# Mutating a minibinder against a UPF0102 protein

The binder covers a patch of the UPF0102 protein SAMN02745129_3518, from Pseudomonadota, where an exposed strand edge lies beside a helix bearing aromatic and polar side chains. The target sequence may represent one domain of the protein.

Target: MTRARGDWAEQRACDFLQAQGLTPLARNVHCRFGEVDLVMQASNQLVFVEVKYRRSGGFGGASAAVTPAKQQKLRLAAQWYLQQHGWEDRPCRFDVVAMTGEHIDWIENAF

Starting binder, 74 residues: MEYTVLESKIVKLKDGTLGRLALKQMENGVFTITLKDKNGIEQMIILTDPNPTEEELKEARQMYREILEEILNQ

The predicted pose of the binder on its target:
């Protein structure tokens, strides 16, 4: 629908992860060839998060799967983000938060 | 990483809180636009590769002004 719906889903995912003990660092990091929805910190590890939202699941719906092309876009954006902060040596991982209606499925180390 | 702030402005966000919009040149030459909220959480656009061209600088300044106008007119 609109940008506002995407912002709501990202804020809700951020709130959920914060409640799990992660510290939010950034949202909507964009570079030329990719983007990251959320950047969180879990102790010393940086966590790059893809947020997926669907109003209803349907058959095959709330998949946490991220295509190889999207994975590469996330990796590129993460690399550029790390460079801007001088954090290239910090451990990192990629998580997915898949939301279907009110249900949240958090997949750590998704790819 | 060190950076130079080229332009910045304190702006009122849709939720009524204050944020800082900034156009930065990072020490590796890259231009970025950030919007940092009251909790220190940033949104970021990484605009260029290192050593950007003069045209890319012009585009970066134009994008900063467009984003600022959008925020001011919300």
């Amino acid at each position: 629908m609109t940008r506002a719906r995407g912002d709501w889903a990202e804020q809700r995912a951020c709130d959920f992860l914060q409640a799990q003990g992660l510290t939010p660092l950034a949202r909507n990091v964009h570079c030329r060839f990719g983007e990251v929805d959320l950047v969180m910190q879990a102790s010393n590890q940086l966590v790059f998060v893809e947020v997926k939202y669907r109003r209803s699941g349907g058959f095959g719906g709330a998949s946490a799967a991220v295509t190889p092309a999207k994975q590469q876009k996330l990796r590129l954006a993460a690399q550029w983000y790390l460079q801007q902060h001088g954090w290239e040596d910090r451990p990192c991982r990629f998580d997915v938060v898949a939301m279907t209606g009110e249900h949240i499925d958090w997949i750590e180390n998704a790819f | 990483m060190e950076y130079t702030v080229l332009e910045s402005k304190i702006v009122k966000l849709k939720d009524g809180t204050l944020g800082r919009l900034a156009l930065k040149q990072m020490e590796n030459g890259v231009f970025t636009i950030t919007l940092k909220d009251k909790n220190g959480i940033e949104q970021m656009i990484i605009l260029t590769d290192p050593n950007p061209t003069e045209e890319e600088l012009k585009e970066a300044r134009q994008m900063y002004r467009e984003i600022l106008e959008e925020i001011l007119n919300q």

The binder's fourth strand pairs with the target's strand edge between L25 and H30, while its side chains reach the target helix at W80, Y81, Q84 and H85. Every structure and binding outcome here comes from computation, not experiment. Each variant is compared with the parent sequence, meaning the best design up to that point.

## 1. M44->H and I46->N

Binder M44 lies against target V29 and Y81, and binder I46 against C31, W80 and Q84. Both also form backbone hydrogen bonds with the target strand.

The variant ranks far worse, with no reliable binding mode predicted. Polar side chains probably suit this largely hydrophobic patch poorly, though either mutation could be responsible.

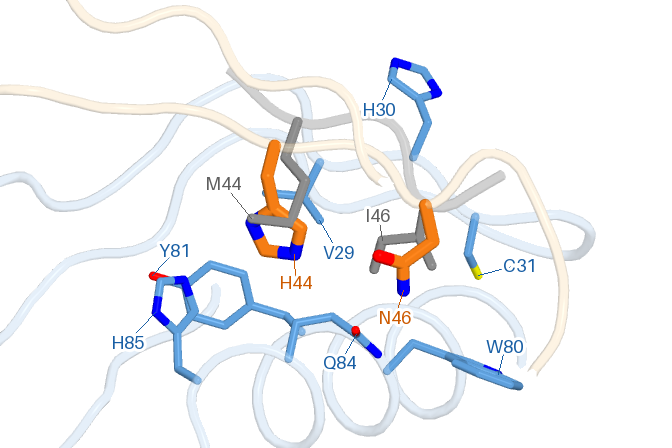
M44->H and I46->N near target V29, W80 and Y81, with old side chains gray, new ones orange and target residues blue. These views use one predicted model apiece and draw its polar contacts as dashes; the text follows the consensus of the predictions, so the two can differ.

## 2. M44->R and I46->R

Arginine replaces the same two residues, which cover target V29, C31, W80 and Y81.

This pair also ranks far worse, and its placement is uncertain. Despite its long hydrocarbon stem, arginine ends in a charge that is likely costly to bury here.

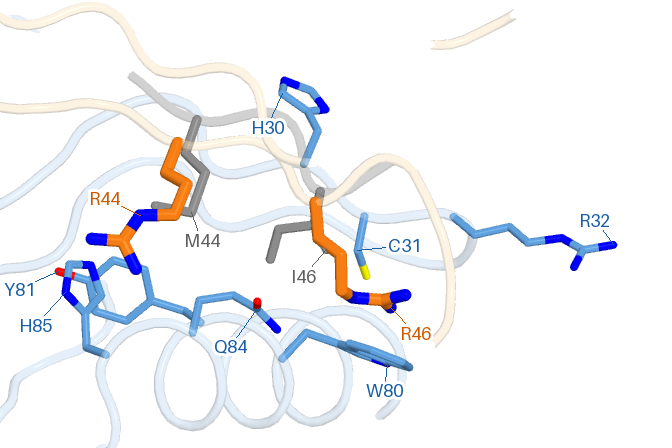
M44->R and I46->R near target C31, W80 and Y81.

## 3. I41->E and E42->Y

Binder I41 rests on target P24, A26 and R27. Binder E42 pairs through its backbone with L25 and R27, touches A26 and hydrogen-bonds to H85.

The result ranks far worse and yields no trustworthy complex. Losing either the nonpolar contact at 41 or the carboxylate at 42 could account for it.

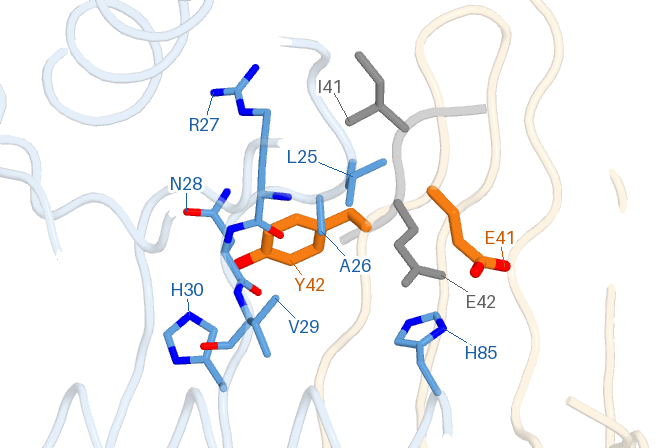
I41->E and E42->Y near target A26, R27 and H85.

## 4. G40->L and E42->F

Binder G40 only grazes target L25, while E42 supplies the hydrogen bond to target H85.

With both replaced, the design ranks far worse and cannot be placed with confidence. Phenylalanine cannot make that bond, and leucine may disfavor a backbone shape that glycine allows.

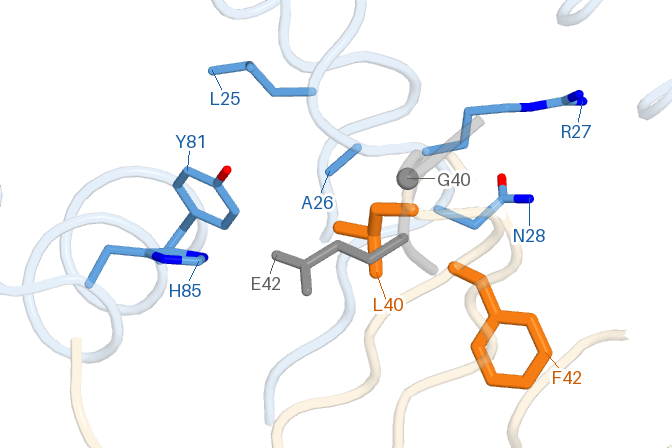
G40->L and E42->F near target L25, A26 and H85.

## 5. E42->K and P50->D

These mutations reverse the charge beside target H85 and remove a binder proline that leans on target W80.

The variant ranks far worse, without a dependable pose. Lysine may be a poor partner for the histidine, and aspartate a poor substitute for proline against an aromatic ring.

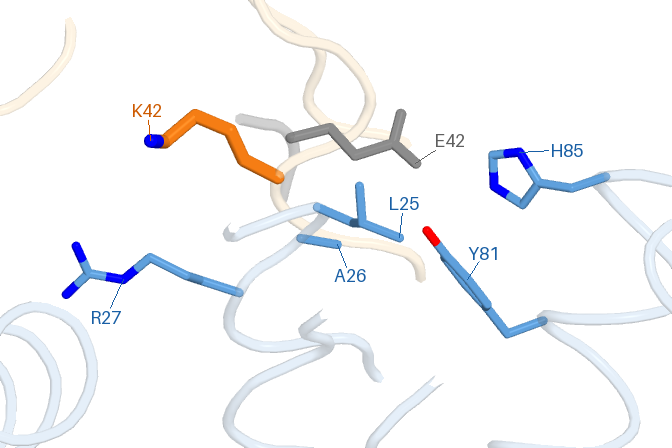
E42->K near target A26, Y81 and H85.

## 6. T48->V and D49->W

Both positions lie in the binder loop after the fourth strand. T48 brushes target W80, and D49 sits against it.

The parent remains ahead, as this variant ranks far worse and has no convincing pose. The bulky tryptophan may crowd the site, or the loop may need its polar residues.

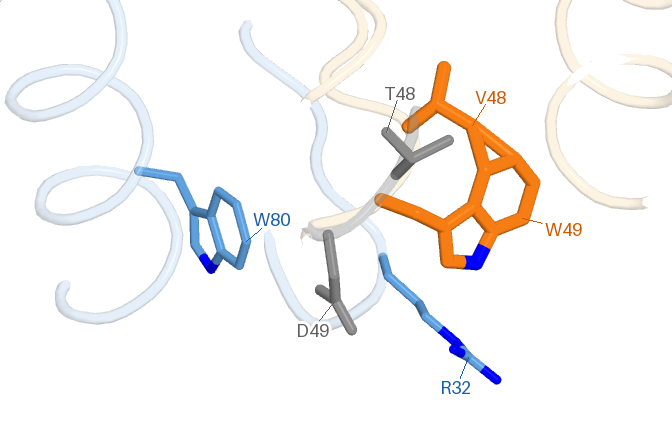
T48->V and D49->W near target R32 and W80.

## 7. V30->N and E42->Y

Binder V30, on the third strand, contacts target Q84. It changes together with E42, the partner of target H85.

The design ranks far worse, and its docking is unresolved. Every variant with an aromatic residue at 42 has fared badly, suggesting a poor fit, although each carries a second mutation.

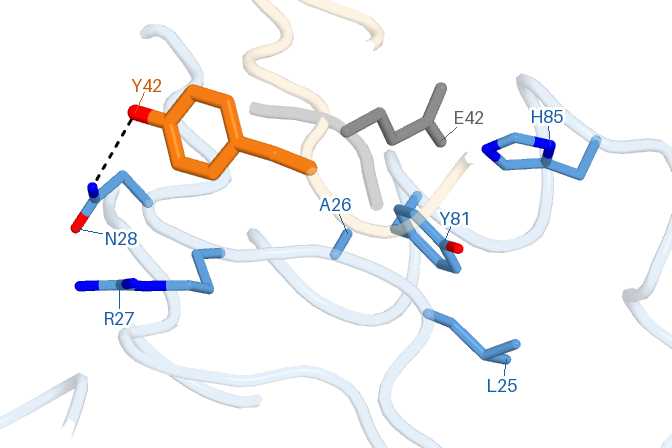
E42->Y near target A26, Y81 and H85.

## 8. E42->D and I46->L

Two conservative mutations shorten the acid facing target H85 and move the branch point of the side chain touching target C31, W80 and Q84.

The variant ranks far worse, with no credible complex. Aspartate may fall short of the histidine, or leucine may fit the strand less well than β-branched isoleucine.

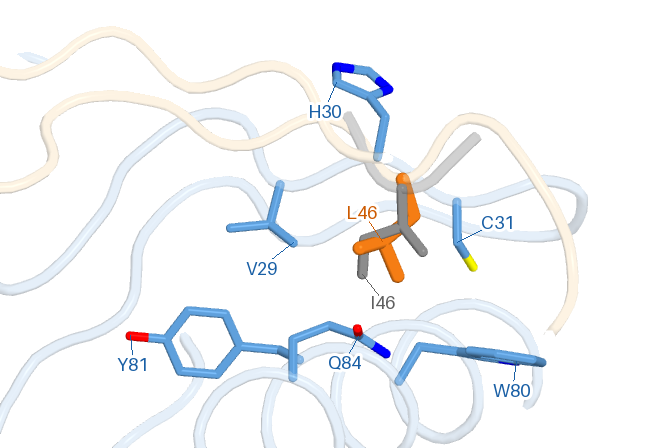
I46->L near target C31, W80 and Q84.

## 9. M1->R and E42->D

Binder M1 touches target Q84 and H85 and forms a backbone hydrogen bond with H85. Binder E42 bonds to the same histidine.

This variant ranks better and becomes the parent sequence. Binder R1 only skims Q84, and D42 keeps its backbone pairing but loses the H85 bond. The pose shifts, with new backbone hydrogen bonds from binder M44 to target R27 and from binder I45 to target N28.

The altered pairing may compensate for the lost contacts, but neither mutation can be credited alone. Aspartate at 42 is evidently tolerated in this setting, which casts some suspicion on I46->L in variant 8.

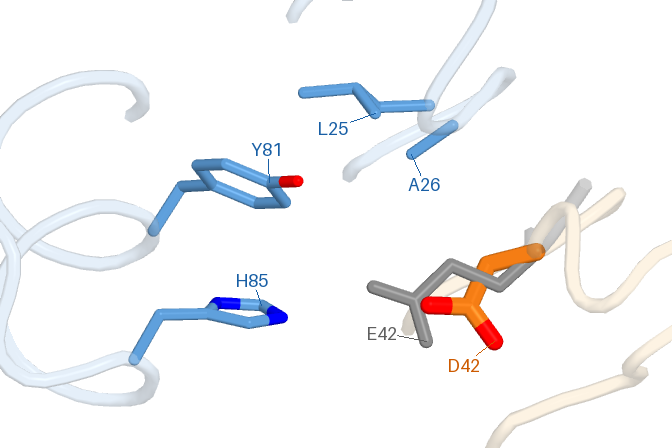
E42->D near target L25, A26 and H85.

## 10. D42->E and Q43->E

In the new parent, binder D42 pairs with target L25 and R27, and binder Q43 makes a backbone hydrogen bond to target N28.

The double glutamate ranks far worse, and no reliable pose emerges. Since the starting binder docks with E42, the added charge at 43 is the likelier cause.

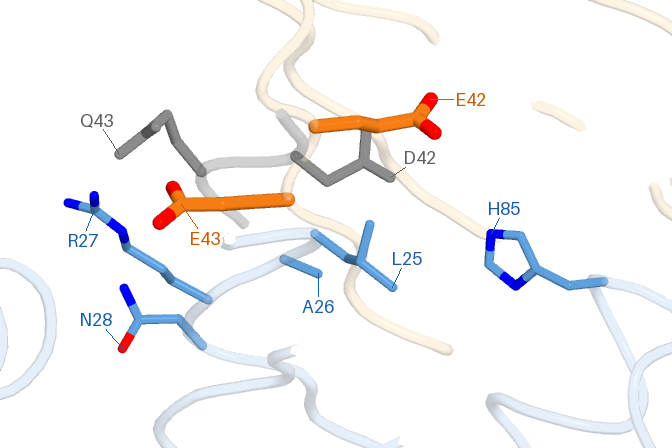
D42->E and Q43->E near target R27, N28 and H85.

## 11. M44->Q and I46->H

In the parent's shifted pose, binder M44 has a backbone bond to target R27, and binder I46 makes only faint contact with target H30.

The variant ranks far worse and lacks a well-defined complex. The parent's sparse contacts here do not explain so large a drop, but the result agrees with the earlier polar replacements at these positions.

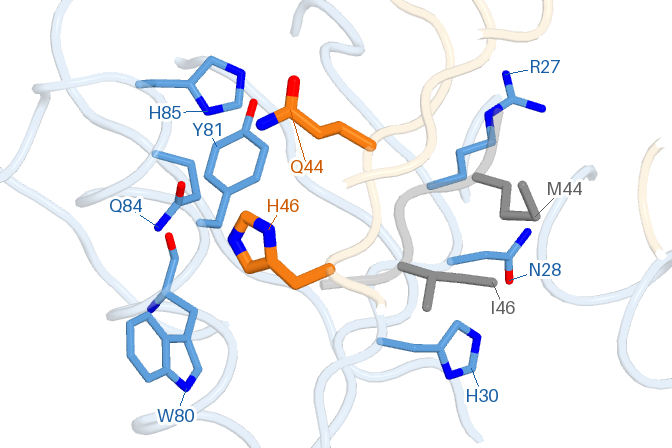
M44->Q and I46->H near target H30, W80 and Y81.

## 12. D42->E and E56->D

Binder D42 touches target A26 and pairs with the strand edge. Binder E56, in the first helix, forms a salt bridge with target R32.

The combination ranks better and is carried forward as the parent sequence. E42 regains the hydrogen bond to target H85, while D56 has no lasting target contact. The pose shifts again and sheds the backbone bonds gained in variant 9. Binder I41 now meets target A26, and binder Q43 lies against target M1 and R27.

Glutamate's longer reach plausibly helps, although the shortened side chain at 56 may also favor this pose.

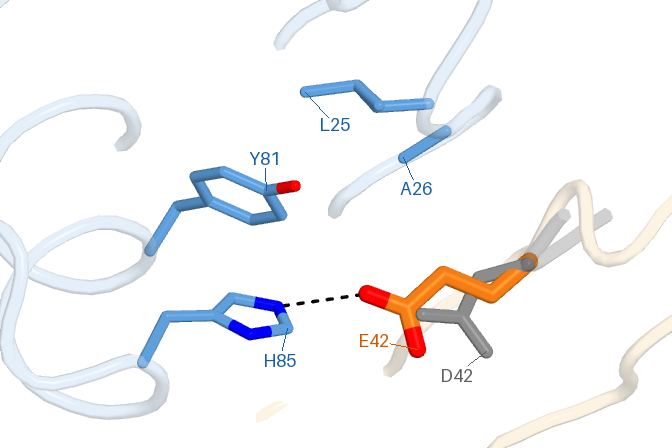
D42->E near target A26, Y81 and H85.

## 13. Q43->E and D49->G

Binder Q43 contacts target M1 and R27 and hydrogen-bonds to N28. Binder D49 now forms a salt bridge with target R32 as well as touching W80.

This variant ranks far worse, leaving the binder's position in doubt. Glycine cannot form the salt bridge, and glutamate lacks glutamine's hydrogen-bond donor, so either loss may matter.

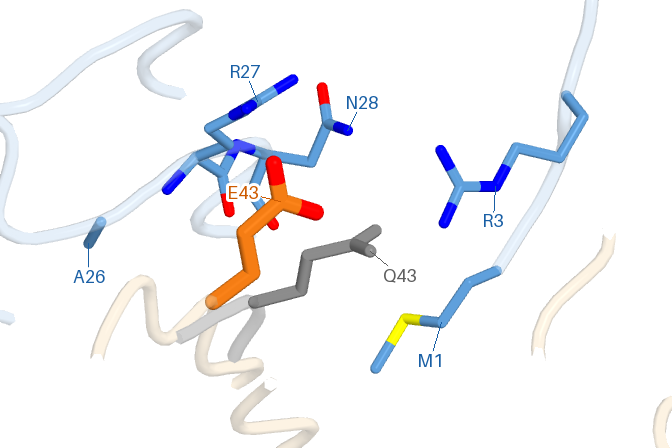
Q43->E near target M1, R27 and N28.

## 14. T17->S and Q43->E

Binder T17, on the second strand, has no persistent target contact. Binder Q43 holds its hydrogen bond to target N28.

The variant ranks worse. S17 stays clear of the target, while E43 touches target M1, T2 and R3, hydrogen-bonds to the backbone of T2 and R3, and forms a salt bridge with R3. Binder D37 also bridges to R3.

However, the N28 bond disappears, as do the contacts of binder E42 with target A26 and binder P50 with target W80. The new bonds to the target's N-terminal loop apparently do not make up for these losses.

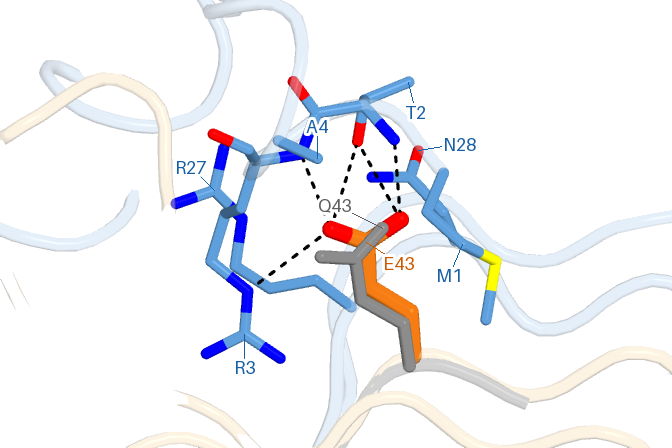
Q43->E near target M1, T2, R3 and N28.

## 15. N28->D and Q43->E

The binder's own N28, in a loop, lightly touches target Q84. Binder Q43 sits by target R27 and N28.

Making both acidic gives a design that ranks far worse and has no dependable pose. So marginal a contact with Q84 hardly explains the drop, which points toward position 43 or the combined charge.

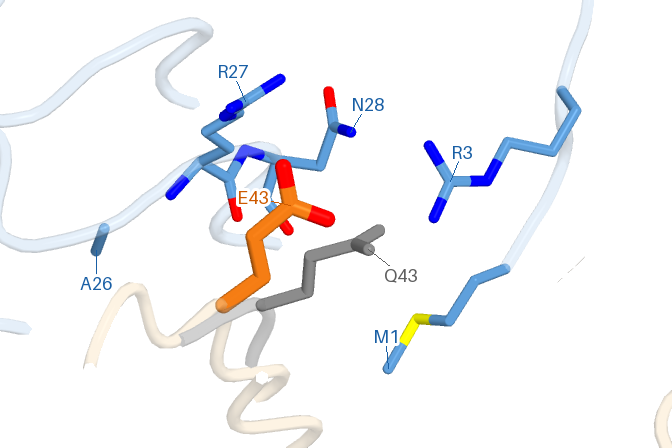
Q43->E near target R3, R27 and N28.

## 16. N39->D and Q43->E

Binder N39 is a loop residue with no regular target partner. Its mutation accompanies the replacement of Q43, which bonds to target N28.

The pair ranks far worse, with its docking uncertain. Extra negative charge near binder D37 and E42 may be unfavorable, but no modelled complex confirms this.

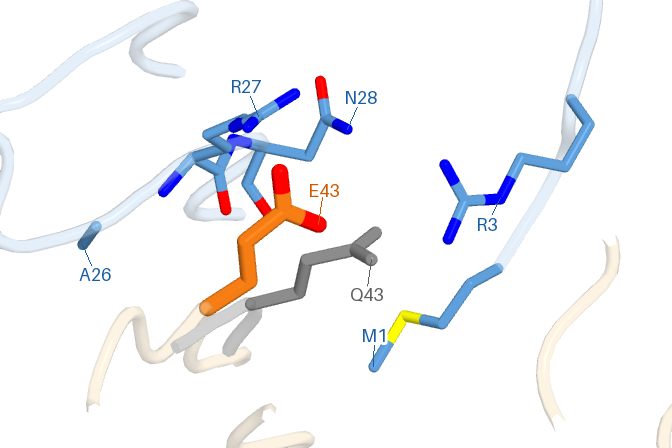
Q43->E beside target M1, A26 and N28.

## 17. F31->L and Q43->E

Binder F31, on the third strand, makes no sustained target contact, whereas Q43 touches target M1, R27 and N28.

The variant ranks far worse and produces no reliable complex. Leucine may disturb the binder's own core. Q43->E is never tested alone, but every variant containing it ranks below its parent, suggesting that the neutral amide suits this site better.

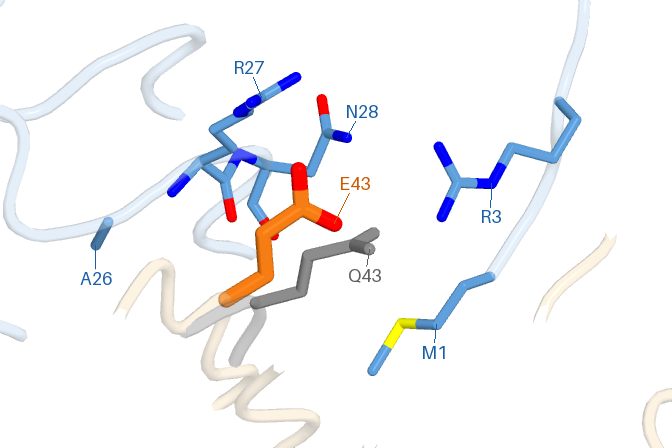
Q43->E beside target M1, R3 and R27.

## What the target wants from a binder

The best design is variant 12, which ranks far better than the start and has a confidently predicted interface.

Final binder: REYTVLESKIVKLKDGTLGRLALKQMENGVFTITLKDKNGIEQMIILTDPNPTEEDLKEARQMYREILEEILNQ

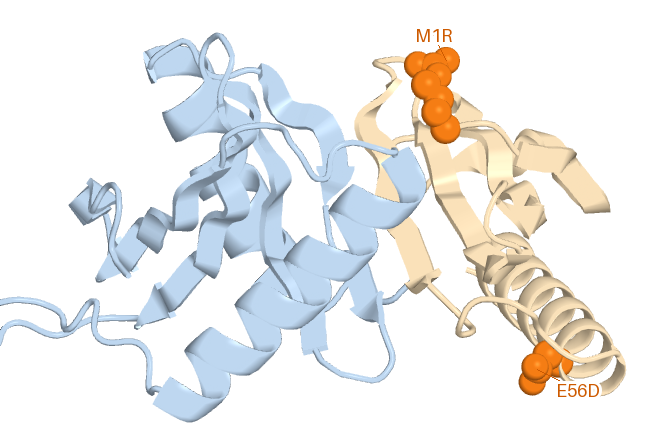
The final complex, with the target pale blue, the binder pale orange and side chains that differ from the start as orange spheres.

Only M1->R and E56->D remain, because position 42 has returned to glutamate. Neither residue is among the main final contacts, so the contacts do not explain the predicted gain, and the two effects are not separated.

The predictions favor a binder strand that pairs with target L25, R27 and H30 through the backbone of positions 42, 44 and 46. They favor hydrophobic side chains along it: I41 against target P24 and A26, M44 against V29 and Y81, and I46 against C31 and W80. Binder M26 and V30 help enclose target Q84, and binder P50 rests on W80.

The preferred polar residues are an acid at 42, with glutamate reaching target H85, glutamine at 43 for target N28, and aspartate at 49 for target R32. Although all mutations were tested in pairs, the predictions argue against polar or charged residues at 44 and 46, aromatic residues or lysine at 42, tryptophan or glycine at 49, and glutamate at 43, even when it gains a salt bridge.